A methionine on a loop of the target, a DUF4440 domain-containing protein from an Acidobacteriota bacterium, lay against the helices of an 84-residue minibinder, whose tail reached across the target's strands. All structures and binding effects described here are computed estimates, not measurements.

Target sequence: MPRILSWRQRSRREYVGKENDRTQAGQGRCETHFSRTGAGCGVNPLSADKRFFNALIASDTQVLGRILTDDFILIDVMSGSEITKPAFLAAIGSGQVKFKAIEPADNRVRLYQTTAIITGRTQMNGRLGDAPFTSNSRYTHVFVSQQNEWRLATAQGTPIAATTG

Starting binder: DREDIVARIADEILADFLAFMQAAFEDDDGDDPDYSSRRLSRFAEATKSEYKDDLREYFGDDDAEELIEELLEDVLRILALLYI

Predicted structure:
Amino acid sequence: MPRILSWRQRSRREYVGKENDRTQAGQGRCETHFSRTGAGCGVNPLSADKRFFNALIASDTQVLGRILTDDFILIDVMSGSEITKPAFLAAIGSGQVKFKAIEPADNRVRLYQTTAIITGRTQMNGRLGDAPFTSNSRYTHVFVSQQNEWRLATAQGTPIAATTG
Amino acid sequence: DREDIVARIADEILADFLAFMQAAFEDDDGDDPDYSSRRLSRFAEATKSEYKDDLREYFGDDDAEELIEELLEDVLRILALLYI
């Protein structure tokens, strides 16, 4: 889907400074407590979801490509359209959206053999082009276990208001 | 030059949607997502109509019609990343 980025790539060359930060998502949390070699134990669905958010903050399309299934889709709640893995990775790699922080909360994991459904809330902030943004989402992520790794197959987030209480 | 104009209009549309989303959700005390989605859809249609006129000045009627649809799809897909 090259259209999603065609007009932005030219604009980005002139306005966006370099965005080569890579360290914000480098904090491992389960590095010693859970071995990566344990099936499901080293990479449980919730830890895979945290890795996904960290890769978004780092704009790490290589790690994102390993986390996403080949047939991954993001459902666009605003239009109802599907965003494919190649289109998603291209959008992240363009730098038009840059996440500075993603704060998940209220996570619930439901496990069905080799499928895990994670629901939760996020507050996100960062920049969209040169403009700062803050967003809040009620999301669903569906992970499937493939070769002892939890990979993200489907994502959809519903925009919600910021809560005051 | 024409591509620069498209990029500027697309950036304006994106900024308008960001401002709309922030304002709409600050006013919404309830947890009724259908309400917020309907407001967004109406805003999208109004935005399409408004910027189509701007595009007509540079691209002619038929090309402006096709281009605004493509631009809006691209903008909305980028916005979807903010709620993933």
């Amino acid at each position: 889907m090259p259209r999603i980025l065609s007009w932005r790539q030219r604009s980005r060359r002139e306005y966006v400074g370099k965005e080569n930060d890579r360290t914000q998502a480098g904090q491992g949390r389960c590095e010693t407590h859970f071995s990566r070699t344990g099936a499901g134990c080293g990479v449980n669905p919730l830890s895979a979801d945290k890795r996904f958010f960290n890769a978004l903050i780092a704009s790490d399309t290589q790690v994102l490509g390993r986390i996403l299934t080949d047939d991954f889709i993001l459902i666009d709640v605003m239009s109802g359209s599907e965003i494919t893995k190649p289109a998603f990775l291209a959008a992240i790699g363009s730098g038009q959206v840059k996440f500075k922080a993603i704060e998940p909360a209220d996570n619930r994991v439901r496990l069905y053999q080799t499928t895990a459904i994670i629901t939760g809330r996020t507050q996100m902030n960062g920049r969209l082009g040169d403009a700062p943004f803050t967003s809040n989402s009620r999301y669903t992520h569906v992970f499937v276990s493939q070769q002892n790794e939890w990979r993200l197959a489907t994502a959809q987030g519903t925009p919600i208001a910021a809560t005051t209480g | 030059d024409r591509e620069d104009i498209v990029a500027r209009i697309a950036d304006e549309i994106l900024a308008d949607f960001l401002a709309f989303m922030q304002a709409a959700f600050e006013d919404d005390d309830g947890d009724d997502p259908d309400y917020s989605s309907r407001r967004l859809s109406r805003f999208a249609e109004a935005t399409k109509s408004e910027y189509k006129d701007d595009l007509r000045e540079y691209f002619g009627d038929d090309d402006a019609e096709e281009l605004i649809e493509e631009l809006l799809e691209d903008v909305l897909r980028i916005l979807a990343l903010l709620y993933i």

The first variant was L14D+L82S. Both binder leucines had touched target L128, and L82 also met target F133 and hydrogen-bonded through the backbone to target S135. Computationally, the variant bound far less favorably than the starting design. No reliable pose emerged, perhaps because polar side chains suited this hydrophobic patch poorly.

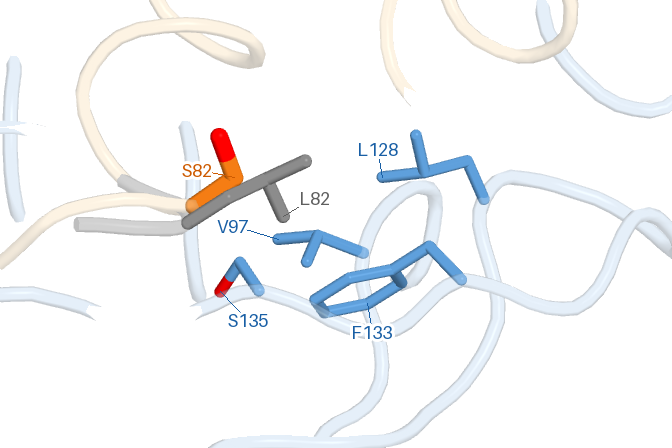
L82S beside target V97, L128, F133 and S135, with the old side chain gray, the new one orange and target residues blue. Dashes in these pictures mark polar contacts in a single prediction; a bond that most other predictions lack is treated as absent in the text.

In I78V+Y83Q, binder I78 had touched target Q96, while Y83 had covered target M78, S135 to S137 and P159. Next to the starting design, the variant was predicted to bind worse. The valine reached target W7 and V97. The glutamine kept P159 and a backbone hydrogen bond to S137 but covered less surface, a possible cost.

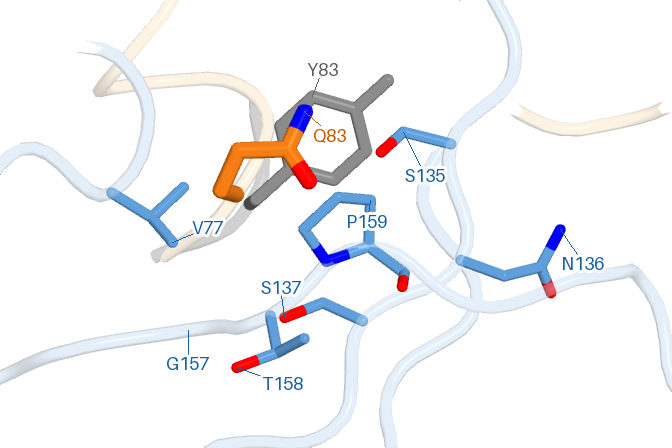
Y83Q near target S135, N136, S137 and P159.

I78L+I84Q replaced the same isoleucine and the terminal one, which had rested on target F52, L74, F88 and A155, with a backbone hydrogen bond to H141. The computed verdict was improved binding, and both mutations were kept. The leucine touched target W7 as well as Q96. The glutamine retained both phenylalanines and made a backbone hydrogen bond to target T122, while binder Y83 gained one to target G157. The tail may have seated better, though neither mutation was tested alone.

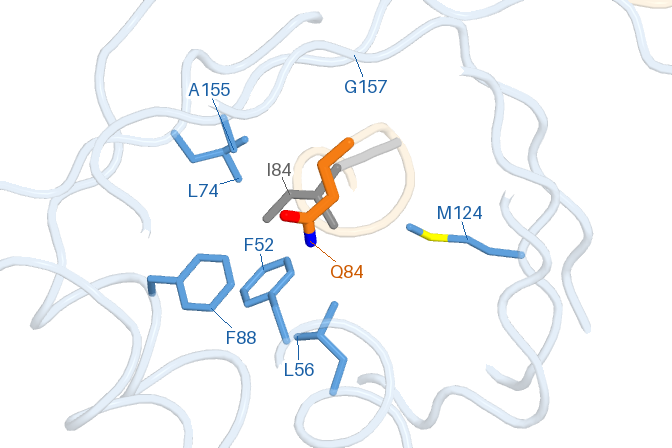
I84Q among target F52, L74, F88 and M124.

M21I+Y83L altered two binder residues bordering target P159; M21 also touched target M78, and Y83 target V77 and S135. In the model, this variant bound much less favorably than the best design so far. It had no dependable pose, leaving the cause unclear.

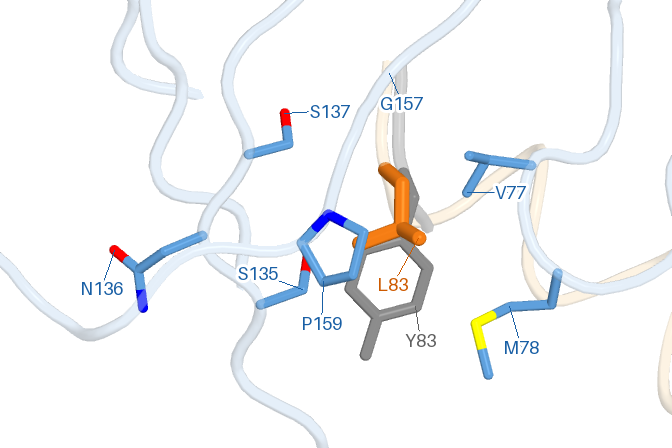
Y83L near target V77, S135, G157 and P159.

In L18V+F25L, binder L18 had rested on target L128 and F133, and F25 on target P159 and I160. Predicted binding was worse. The valine kept only F133, whereas the leucine held both partners and added target A161. Smaller side chains may have filled the interface less well.

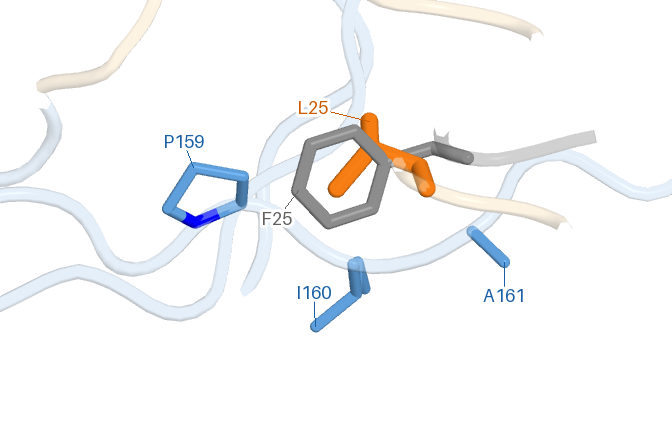
F25L beside target P159, I160 and A161.

F25L+Y83N removed both binder rings lying against target P159. The modelled result was reduced binding. L25 preserved the phenylalanine's contacts, and N83 hydrogen-bonded to target S135 and S137. The contacts offered little explanation, although F25L had now appeared in two weaker variants.

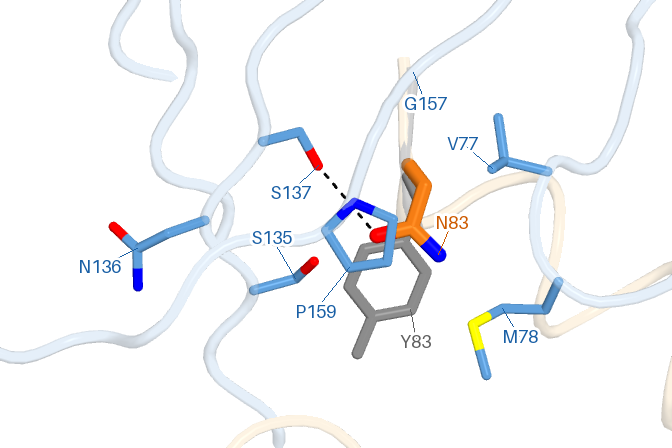
Y83N near target S135, S137, G157 and P159.

V6I+L78R changed binder V6, which had no stable contact, and L78, which touched target W7 and Q96. Computationally, it compared very unfavorably with the best design so far. The binder could not be placed with confidence, plausibly because arginine brought charge to a largely nonpolar contact.

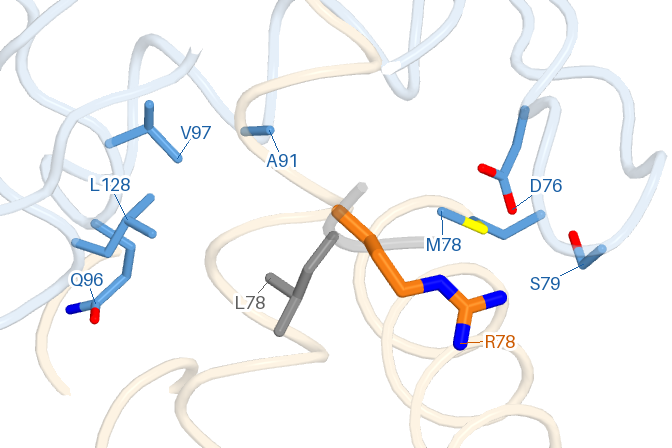
L78R near target Q96, V97 and L128.

In S36R+R77I, binder S36 had lacked a regular partner, and R77 had leaned on target I83. The variant was predicted to bind better and became the best design so far. R36 reached target M78, as did binder F20 and F25, while I77 stayed on target I83. Added packing around the methionine and a nonpolar partner for the target's isoleucine may both have helped.

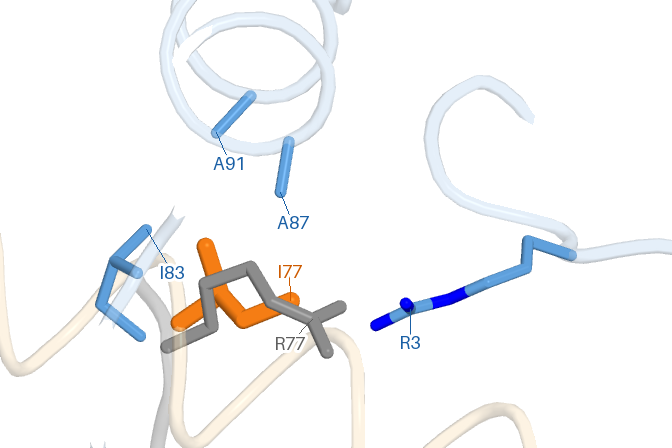
R77I beside target I83, A87 and A91.

L18N+R36Y replaced the binder's contacts from L18 to target F133 and from R36 to target M78. The computed verdict was sharply reduced binding. The tyrosine still met the methionine, but the asparagine left F133 and only grazed target A131. Position 18 probably needed hydrophobic bulk.

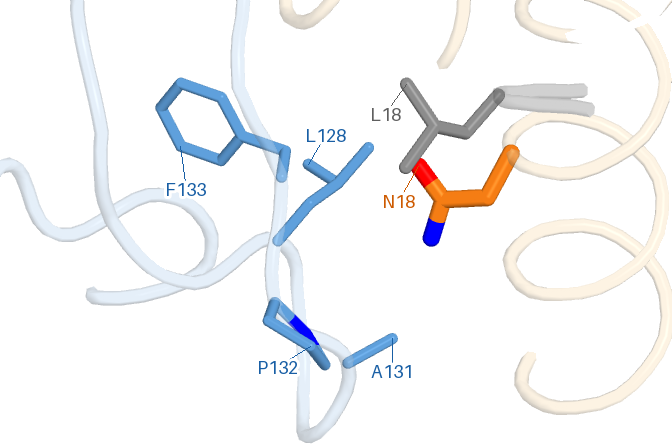
L18N near target L128, A131 and F133.

In L82F+Q84V, binder L82 had contacted target F133 and S135, and Q84 target F52, F88 and T122. Modelled binding was far less favorable. Yet F82 spread onto target V97, F99, G126 and R127, and V84 recovered target L74, exchanging the T122 hydrogen bond for one to H141. The contacts did not explain so large a decline.

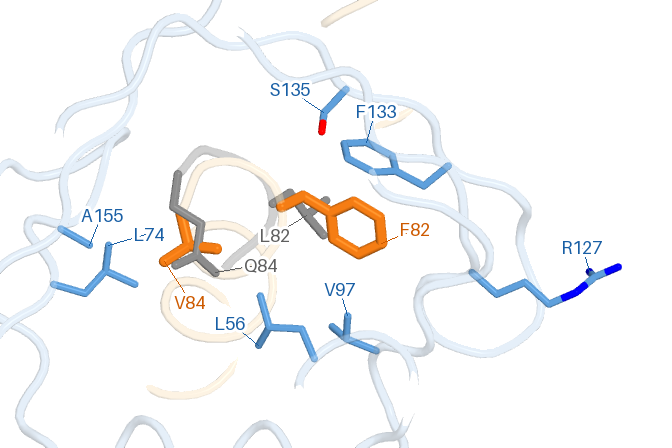
Q84V and L82F among target L74, V97, F133 and S135.

L14I+L81Y changed binder L14, against target L128, and L81, nestled among target F88, A91 and I92. This variant was expected to bind worse. I14 added target A131; Y81 lost I92, reached target I83 and V97, and hydrogen-bonded to the target's A87 backbone. Binder F20, F25 and L40 left target M78, although others reached it, suggesting that the larger ring disturbed the fit.

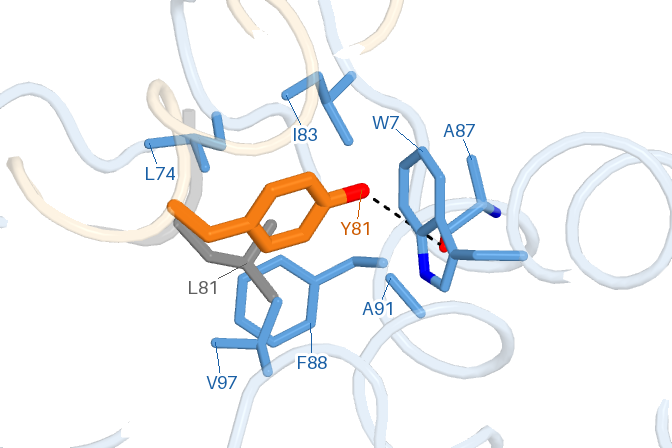
L81Y among target I83, A87, F88 and A91.

L18F+L81W enlarged the binder leucines touching, respectively, target F133 and the pocket at target F88. The prediction was greatly reduced binding. F18 added target P132 and W81 spread as far as target L128, but the pose shifted, and binder F20 and M21 lost target M78. The rings may have been too bulky for the original seating.

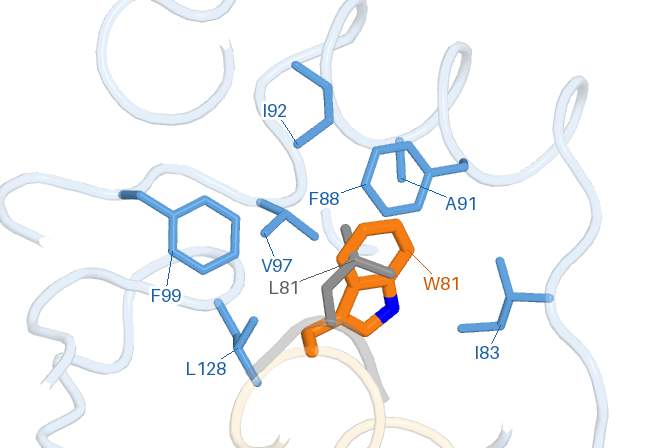
L81W among target F88, A91, I92 and L128.

In L40E+I77K, binder L40 had lain on target M78, and I77 on target I83. Computationally, the variant bound much less favorably. The glutamate remained on the methionine, while the lysine merely brushed target P2 and I83. Charges were probably poor partners for these nonpolar side chains.

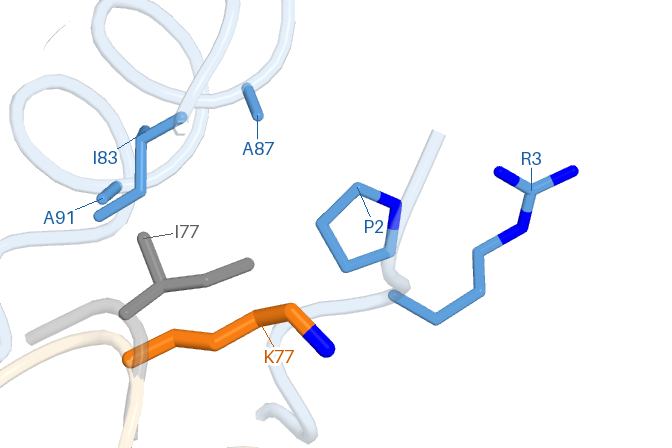
I77K near target P2, R3 and I83.

E73Y+L81H replaced binder E73, which formed a salt bridge with target R3, and the leucine in the target's F88 pocket. Predicted binding was far worse. No credible pose was found; losing the ion pair or placing a polar ring in the pocket could have been responsible.

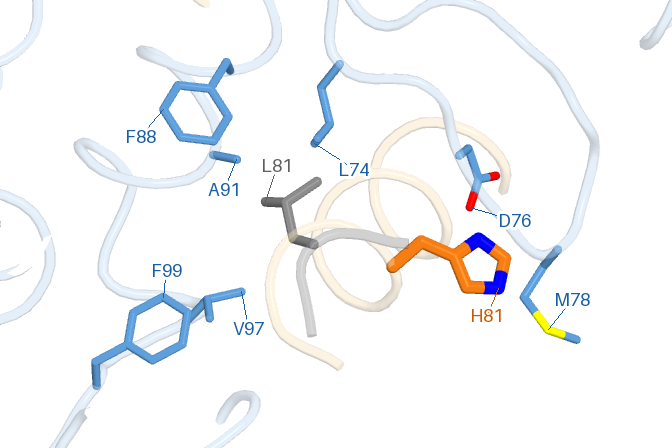
L81H near target F88, A91, V97 and F99.

In L79N+Y83N, binder L79 had touched target L128, while Y83 had lain on target S135 and P159, with a backbone hydrogen bond to G157. The modelled verdict was improved binding, and both mutations were carried forward. N79 had no lasting contact; N83 hydrogen-bonded to S135 and retained G157 and P159. The pose shifted, bringing binder F17 and L18 onto target L128. Since Y83N had fared worse alongside F25L, its value probably depended on the surrounding residues.

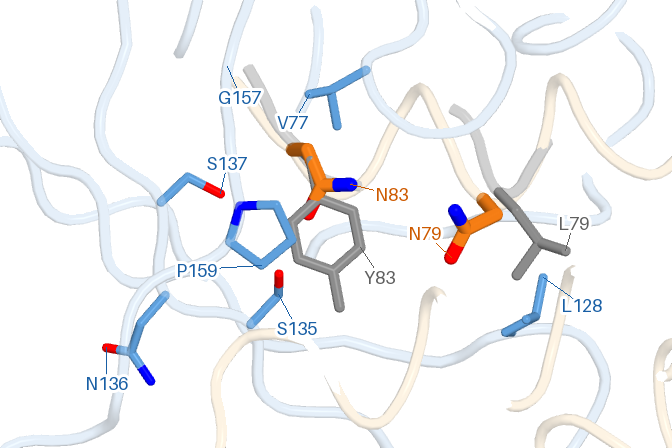
Y83N and L79N near target L128, S135, G157 and P159.

S37A+Y51G changed binder S37, which grazed target M78, and Y51, which had no consistent target contact. Against the best design so far, computed binding was less favorable. Neither position changed partners, though binder L82 lost target F99. Glycine may have loosened the binder's second helix.

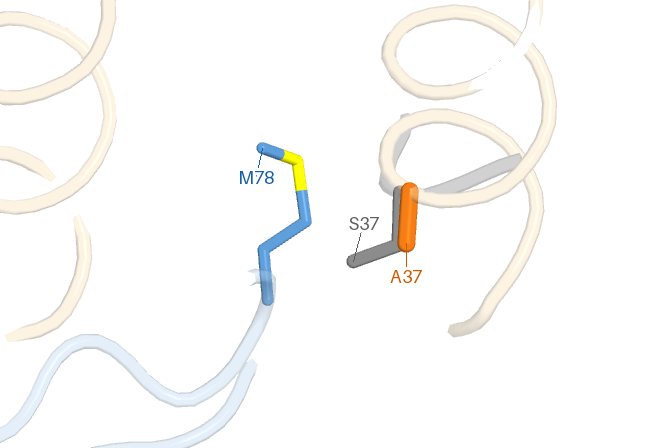
S37A beside target M78.

The best design overall carried S36R+R77I+I78L+L79N+Y83N+I84Q. It was predicted to bind far better than the starting design, with a confidently modelled interface.

Final binder: DREDIVARIADEILADFLAFMQAAFEDDDGDDPDYRSRRLSRFAEATKSEYKDDLREYFGDDDAEELIEELLEDVLILNALLNQ

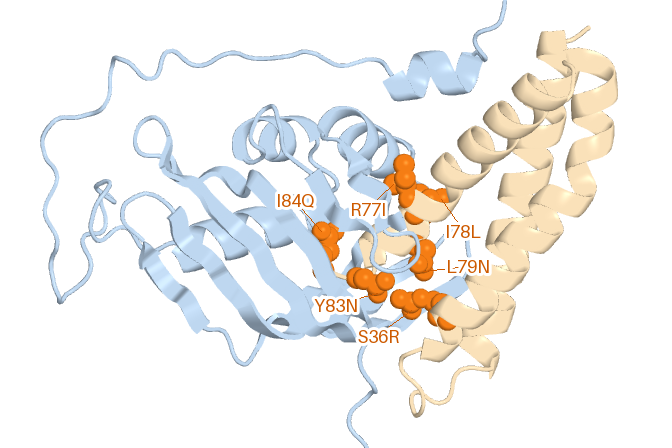
The final complex, with the target pale blue, the binder pale orange and the mutated side chains as orange spheres.

For this target, the predictions favor a hydrophobic core on the binder's third helix: isoleucine at 77 against target I83, leucine at 78 against target V97 and L128, leucine at 81 in the pocket of target F88, A91 and I92, and leucine at 82 against target F99 and F133. Binder F17, L18, M21 and F25 supply nonpolar cover for target L128, as binder L40 and L76 do for target M78. Polar side chains fit around that core, with binder R36 and N83 hydrogen-bonding to target S135, and Q84 lying on target F52 and M124 while bonding through the backbone to T122.

Because mutations came in pairs, these preferences remain inferences. The predictions argue against charges at binder positions 40, 77 and 78, rings at 81, replacing leucine at 18 or 82, and shrinking F25. They favor a close fit over extra bulk, even when a larger side chain touches more of the target.